Antibody Fv variants against a bacterial phBC6A51-type homeodomain protein

The target was a bacterial homeodomain phBC6A51-type domain-containing protein, or possibly one domain of it.

Target sequence: MFIREGLKNKKTKINICNYLRGGLYKKDAAIMAGISEKTFYRWVEEDDSFDSQVEASILEYKHSLIQTLNLNAEKNGMLALQILKIRWPKEWTQPQD

Starting Fv, numbered sequentially along each chain: VH: EVQLVESGGGLVQPKGSLKLSCAASGFIFGLKIMNWVRQAPGKGLEWVARILNDAGKSVTYYADSVKDRFTISRDDSQSMLYLQMNNLKTEDTAMYYCVRHGRAYWGQGTSVTVSS VL: DIQMTQSPASLSASVGETVTITCRASGNIDDRLAWFQQKQGKSPQLLVYNAKKLADGVPSRFSGSGSGTQYSLKINSLQPEDFGSYYCQHYDFDSWTFGGGTKLEIK

A model of the two together, with the target as the first chain:
Amino acid sequence: MFIREGLKNKKTKINICNYLRGGLYKKDAAIMAGISEKTFYRWVEEDDSFDSQVEASILEYKHSLIQTLNLNAEKNGMLALQILKIRWPKEWTQPQD
Amino acid sequence: EVQLVESGGGLVQPKGSLKLSCAASGFIFGLKIMNWVRQAPGKGLEWVARILNDAGKSVTYYADSVKDRFTISRDDSQSMLYLQMNNLKTEDTAMYYCVRHGRAYWGQGTSVTVSS
Amino acid sequence: DIQMTQSPASLSASVGETVTITCRASGNIDDRLAWFQQKQGKSPQLLVYNAKKLADGVPSRFSGSGSGTQYSLKINSLQPEDFGSYYCQHYDFDSWTFGGGTKLEIK
């Protein structure tokens, strides 16, 4: 049984997810929130709710970039597409490019 | 309806090579930590390797028994997990399972036999 | 590296009995432990994680206990479908380690 998660750990997990929604990679989000990469992946392994929130937070960032593409195709969409190509190249780069 | 289907097992001679595959469906593959676990005939479970994505690259870890001989890799666009096994030994004879992070989802396994 | 020692290696019991399987870790693992059931010819199935938390769909007759280096899986009122092999697993950020297994047989 996890005896208690502590209010500090709960707040840290929320902060990590906020950094992920802002586009930081997992490693950098953990560092910005004040924990090691090792601790981050321990929490992912032992806390299914946190694992799901990490996944959802990353997808929220991706979704915000796709929305930018849809709404601003001529001006702002090119930058969002470039970020998508860098972050998810297999999904957003055509083989014959 | 998460599915993991392993393939590529078979009979191979010592010092030979074999590449295992695991086809995944029913979840967003690139966001999940993936593992290989093996089970020798009549024996227990042994973790082999793990792979995850971080900072735009794959991060891998291996059991000491397979380090430098096995390579775990993934193709997220095709939802495929791989295990390249080189310099095989009779001790590598086992059923090999593809396992998703969270430990609740296991494939049915693919059998590898290393024998003269 | 953490070593996991699981006991007993085999156990015979009758339907309706209560059994306990134990795992000892070579150092403190802070409840990062799971229990699996494997029926002959099948893939392992998760029963318990974080030492005490029951996985979805697992009957309440299964329970995990322990802390530090000593952990147990208890099966109350054995059913015919509970016979098979059981494994404990320590997990950490970079690796998994399984116990040696316990074969639970019908008496």

All structures and outcomes here are computed predictions, not experimental measurements.

1. With serine in place of VH Ile33 and arginine in place of VL Tyr49, predicted binding went up. The starting Fv could not be docked with confidence, but this variant could. VL Arg49, a framework residue, formed a salt bridge with the target's Asp48, hydrogen-bonded to the Glu45 backbone and lay against Glu46, a natural fit for a cation on an acidic patch. VH Ser33, in CDR-H1, only grazed the target's Tyr41. Neither change was tested alone, and the pair became the baseline.

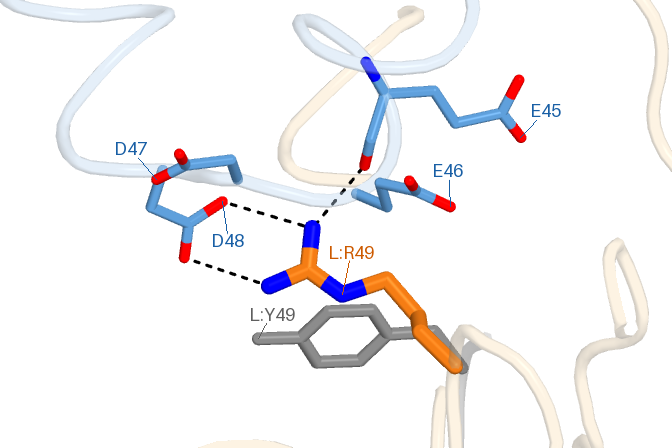
Arginine (orange) in place of VL Tyr49 (gray) near the target's Glu45, Glu46, Asp47 and Asp48 (blue), with the old binder laid onto the new pose. Only one of the repeated predictions is pictured each time, with dashes for its possible hydrogen bonds; the text goes by what most predictions agree on, which may be fewer bonds.

2. The variant with aspartate in place of VL Tyr91 showed a large decrease in predicted affinity. This CDR-L3 tyrosine had rested on the target's Glu45 and hydrogen-bonded to Glu46; with aspartate, no reliable pose emerged. Losing the ring and putting a carboxylate beside those glutamates probably both hurt. The baseline stood.

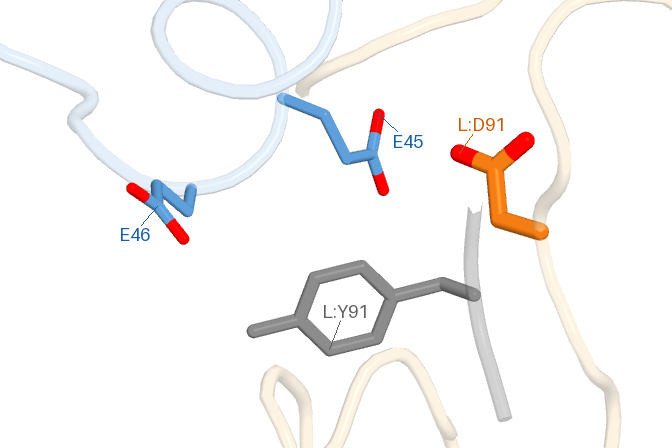
Aspartate in place of VL Tyr91, with the target's Glu45 and Glu46.

3. For glycine in place of VH Ala55, the prediction was essentially no change in affinity. The alanine, in CDR-H2, had leaned on the target's Tyr25, which glycine hardly reached, so that methyl contact seemed to be worth little. Alanine stayed in the baseline.

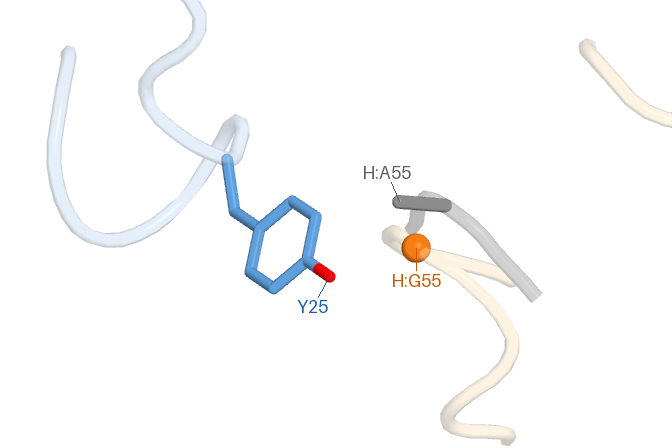
Glycine in place of VH Ala55, beside the target's Tyr25.

4. Putting tyrosine in place of VH Asp54 sent predicted binding sharply down. The CDR-H2 aspartate had nestled against the target's Tyr25 and Lys26 and hydrogen-bonded to the backbone of Lys26 and Lys27, at the start of a helix. A small carboxylate suits the exposed amides of such a site, and a bulky ring probably could not substitute. The variant had no dependable pose and was dropped.

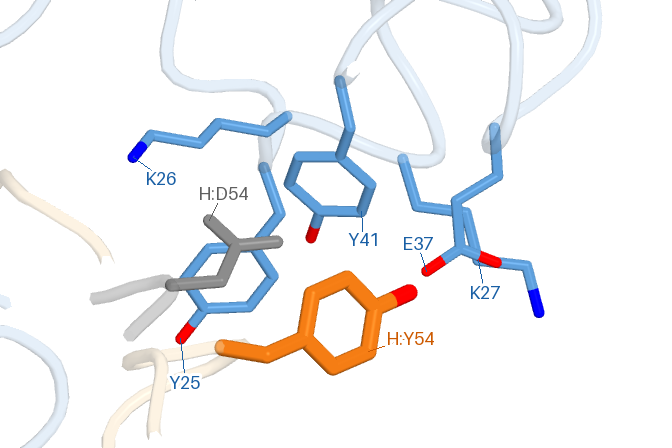
Tyrosine in place of VH Asp54, with the target's Tyr25, Lys26, Lys27, Glu37 and Tyr41.

5. The variant with leucine in place of VL Phe93 had increased predicted affinity. In CDR-L3, phenylalanine had contacted only the target's Lys38, whereas leucine also reached Tyr41, suggesting that the smaller, branched side chain fitted better. The target's Arg42 also changed partners, giving up a salt bridge to VL Asp92 for a salt bridge and backbone hydrogen bond with VL Asp30 and a hydrogen bond with VL Asn50. Leucine joined the baseline.

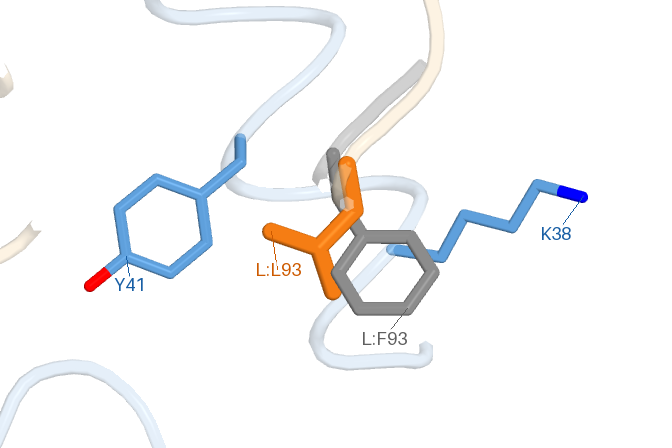
Leucine in place of VL Phe93, with the target's Lys38 and Tyr41.

6. For valine in place of VH Ala55 together with tyrosine in place of VL Asn50, the predicted outcome was a large loss of affinity. The alanine had sat against the target's Tyr25, while the CDR-L2 asparagine had hydrogen-bonded to Arg42 and touched Glu46. The variant could not be placed confidently. Both changes added bulk, so crowding at either site was plausible, and neither was kept.

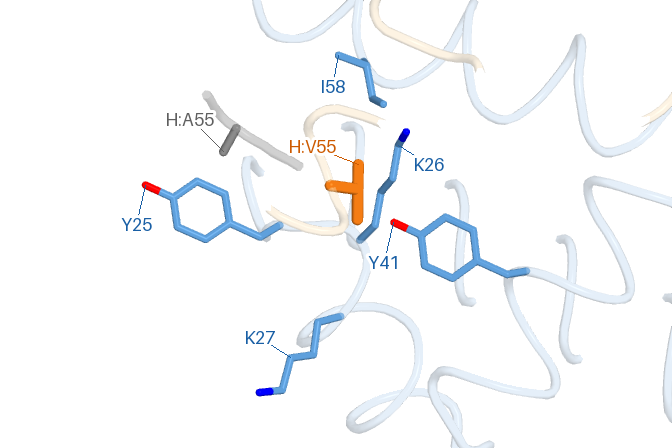
Valine in place of VH Ala55, laid onto the earlier pose, with the target's Tyr25, Lys26, Lys27, Tyr41 and Ile58.

7. With asparagine in place of VL Asp31 and phenylalanine back in place of VL Leu93, predicted binding went down. The CDR-L1 aspartate had only brushed the target's Arg42 and Glu46, and asparagine made no lasting contact. Phenylalanine again missed Tyr41, and Arg42 returned from VL Asp30 and Asn50 to VL Asp92. This mirrored variant 5, pointing to the phenylalanine, though the asparagine may have contributed. The baseline was unchanged.

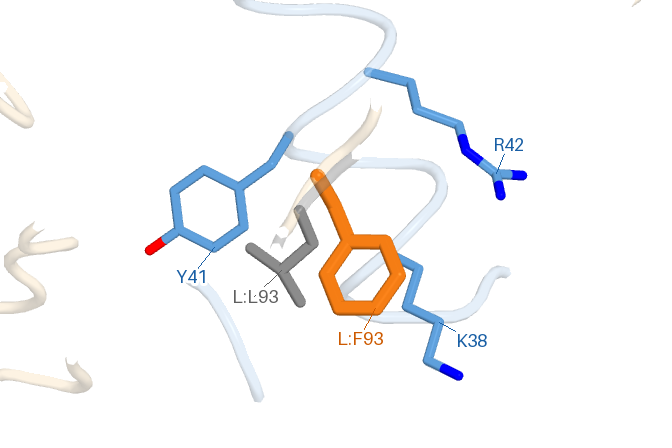
Phenylalanine in place of VL Leu93, with the target's Lys38, Tyr41 and Arg42.

8. The variant with glycine in place of VH Ala55, now on the baseline carrying VL Leu93, gained predicted affinity. As before, glycine scarcely met the target's Tyr25, and this time VH Ile28 also lost touch with the target's Leu59. The contacts did not explain the gain; extra backbone freedom next to VH Asp54 was one possibility. Glycine was carried forward.

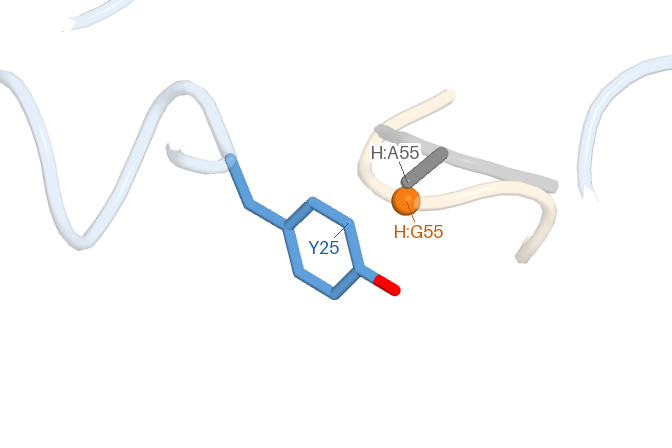
Glycine in place of VH Ala55, next to the target's Tyr25.

9. For leucine in place of VH Ile28 and histidine in place of VH Arg50, the prediction was a steep loss of affinity. In CDR-H1, leucine kept the contact with the target's Glu55 and added Leu59. In CDR-H2, however, the shorter, mostly neutral histidine lost arginine's salt bridge to the target's Glu45. VH Arg103 also lost its hydrogen bond to the Glu45 backbone, and the target's Arg42 moved from VL Asp30 to VL Asp92. The weakened hold on Glu45 seemed the likelier cause, but the changes were not separated, and both were discarded.

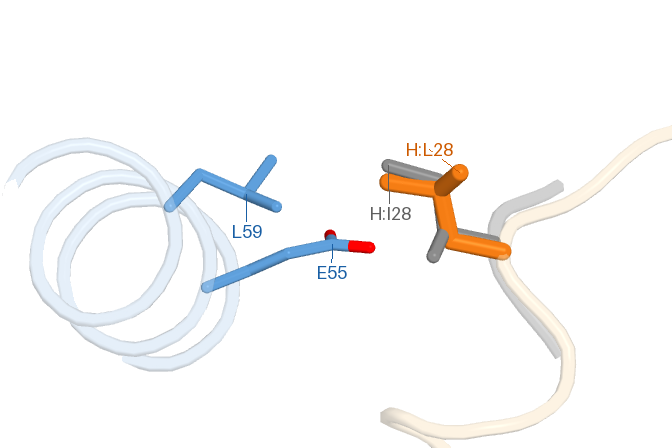
Leucine in place of VH Ile28, with the target's Glu55 and Leu59.

10. With methionine in place of VH Asp54, predicted binding fell a long way. As with tyrosine, no convincing pose remained. Even a flexible side chain had failed to replace aspartate, which suggested that its hydrogen bonds to the backbone of the target's Lys26 and Lys27 mattered more than general packing. Aspartate stayed.

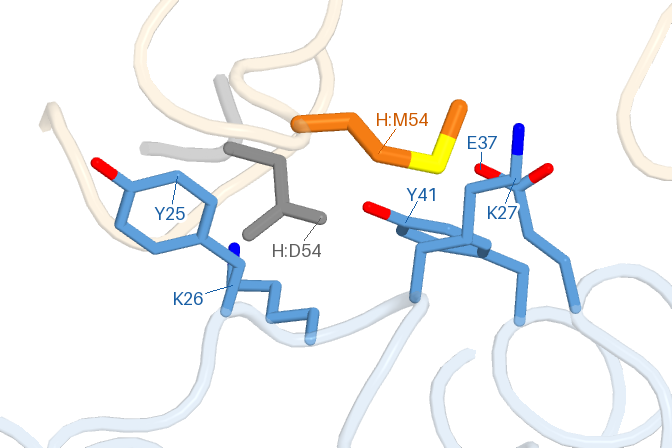
Methionine in place of VH Asp54, laid onto the earlier pose, with the target's Tyr25, Lys26, Lys27, Glu37 and Tyr41.

11. The variant with tyrosine in place of VH Arg103 and tryptophan in place of VL Asp30 had much lower predicted affinity. The CDR-H3 tyrosine still touched and hydrogen-bonded to the target's Glu45, but lacked arginine's salt bridge and bond to the backbone. The CDR-L1 tryptophan made no stable contact where aspartate had paired with the target's Arg42. Nearby, VH His101 shifted from the target's Val44 to Glu45, and hydrogen bonds from VH Gly102 to Glu45 and VL Asn50 to Arg42 disappeared. Either lost charge pair could have mattered, and neither change was retained.

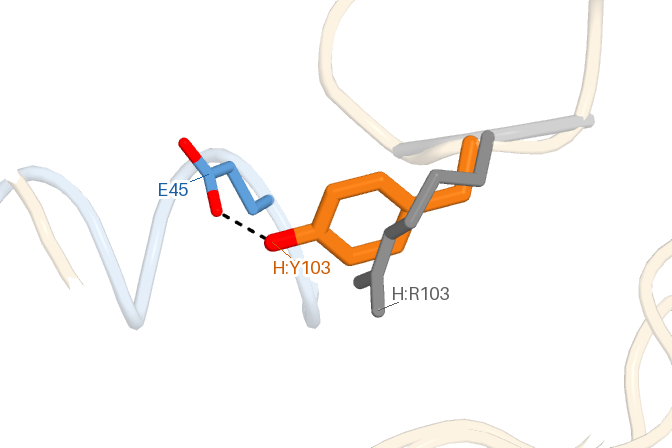
Tyrosine in place of VH Arg103, with the target's Glu45.

12. For tyrosine in place of VL Arg32 and glutamine in place of VL Asn50, the predicted outcome was a gain of affinity. The CDR-L1 arginine had pressed against the target's Arg42, positive against positive; tyrosine kept the packing without the repulsion and also reached Glu46. Glutamine stayed on Glu46 but lost the hydrogen bond to Arg42. That arginine left VL Asp30, paired with VL Asp92 and met VL Tyr91. VL Trp96 settled against the target's Glu45, while VL Lys53 lost its bond to the Glu46 backbone. Relief of the repulsion was a reasonable explanation, though neither change was isolated. Both entered the baseline.

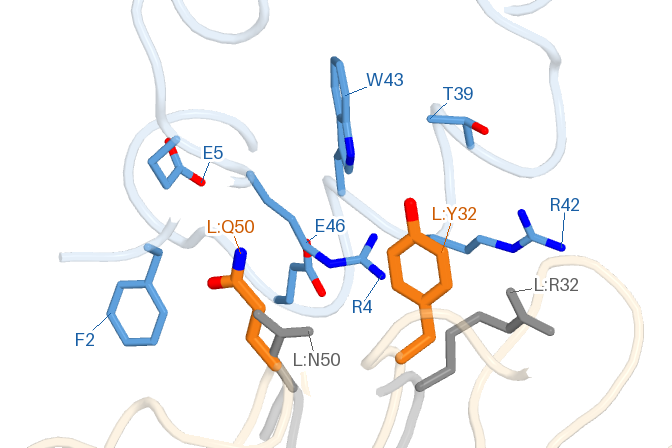
Tyrosine in place of VL Arg32 and glutamine in place of VL Asn50, with target residues including Thr39, Arg42, Trp43 and Glu46.

13. Putting tyrosine in place of VL Leu93 brought predicted binding down markedly. Leucine by then contacted the target's Glu37, Lys38 and Tyr41, and tyrosine lost Glu37. Elsewhere, VH Ile28 gained the target's Glu55 and Leu59, and VL Trp96 hydrogen-bonded to Glu45, but packing was lost between VH His101 and Val44, VH Arg103 and Glu45, and VL Tyr91 and Arg42. The ring may have nudged the whole Fv out of register. Leucine was kept.

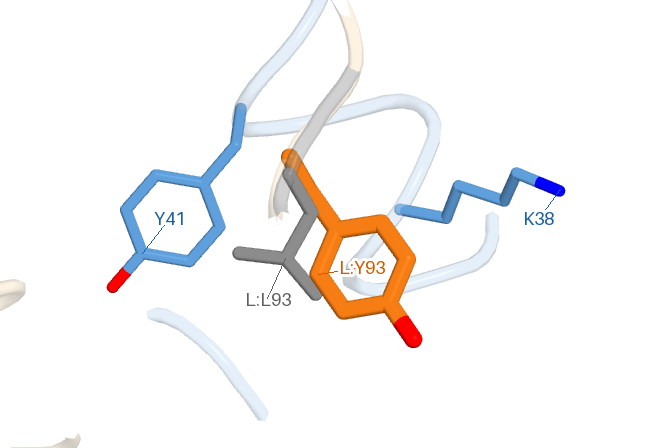
Tyrosine in place of VL Leu93, with the target's Lys38 and Tyr41 and the old binder laid onto the new pose.

14. The variant with tryptophan in place of VL Leu93 showed a severe decrease in predicted affinity. Of leucine's partners on the target, it kept Lys38 but lost Glu37 and Tyr41, and the flanking VL Asp92 and Asp94 lost their salt bridges to Lys38. Like the other aromatics, it appeared too bulky for this spot, and the baseline held.

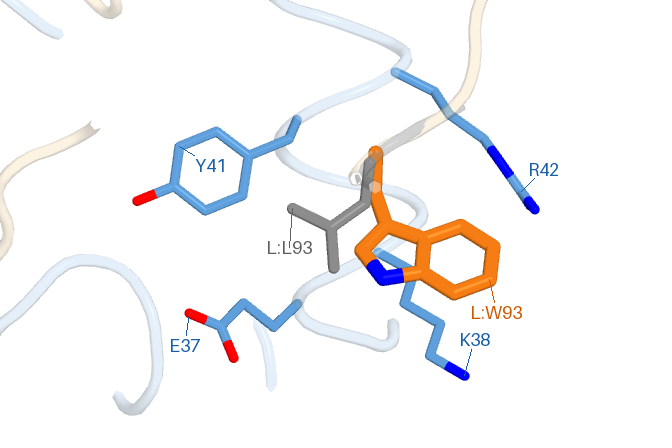
Tryptophan in place of VL Leu93, with the target's Glu37, Lys38, Tyr41 and Arg42.

15. For tryptophan in place of VH Gly55, the prediction was a large loss of affinity. Where glycine had skimmed the target's Tyr25, tryptophan reached Ile58 and Trp88, and VH Asp54 no longer sat close to the like-charged Glu37. Those shifts looked favorable, so the contacts did not account for the loss, although the large ring may have strained CDR-H2. Glycine remained.

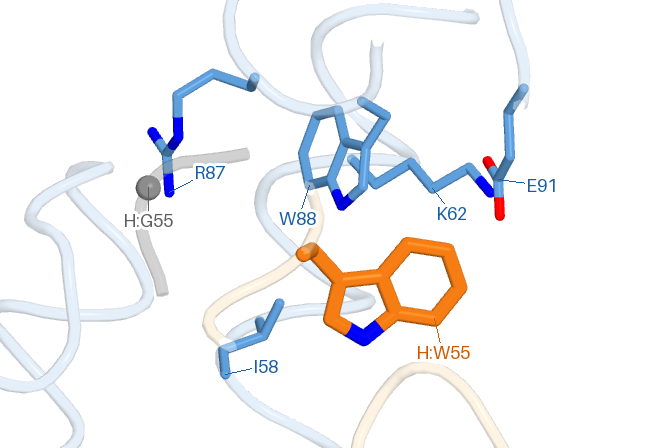
Tryptophan in place of VH Gly55, with the target's Ile58, Lys62, Arg87, Trp88 and Glu91 and the old binder laid onto the new pose.

The best design overall was variant 12, carrying VH Ser33 and Gly55 and VL Tyr32, Arg49, Gln50 and Leu93. Its interface was modelled with confidence, and its predicted binding was far better than that of the starting Fv.

Final sequences: VH: EVQLVESGGGLVQPKGSLKLSCAASGFIFGLKSMNWVRQAPGKGLEWVARILNDGGKSVTYYADSVKDRFTISRDDSQSMLYLQMNNLKTEDTAMYYCVRHGRAYWGQGTSVTVSS VL: DIQMTQSPASLSASVGETVTITCRASGNIDDYLAWFQQKQGKSPQLLVRQAKKLADGVPSRFSGSGSGTQYSLKINSLQPEDFGSYYCQHYDLDSWTFGGGTKLEIK

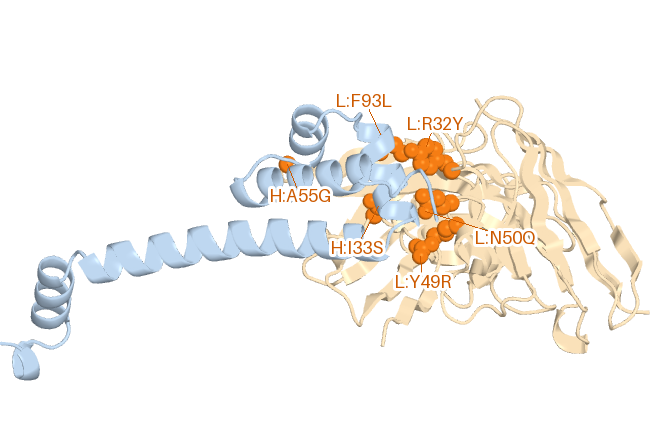
The whole final complex, with the target pale blue, the binder pale orange and side chains that differ from the start as orange spheres.

Taken together, the predictions favored a binder that matched the target's charged patches. The acidic Glu45, Glu46 and Asp48 were best met by arginines at VH 50, VH 103 and VL 49, supported by VL Tyr91 and Trp96. The basic Lys38 and Arg42 paired with VL Asp92 and Asp94, with a neutral tyrosine at VL 32 and a compact leucine at VL 93 against Glu37, Lys38 and Tyr41. The backbone of the target's Lys26 and Lys27 called for aspartate at VH 54, with a minimal side chain at VH 55. VH Leu31, Lys32 and His101, never varied, covered the target's Val44, Asp51, Glu55, Ile58 and Leu59. The predictions argued against an acid at VL 91, aromatics at VL 93, bulk at VH 54 or 55 and, less certainly, a positive charge facing Arg42 or the removal of an arginine from Glu45.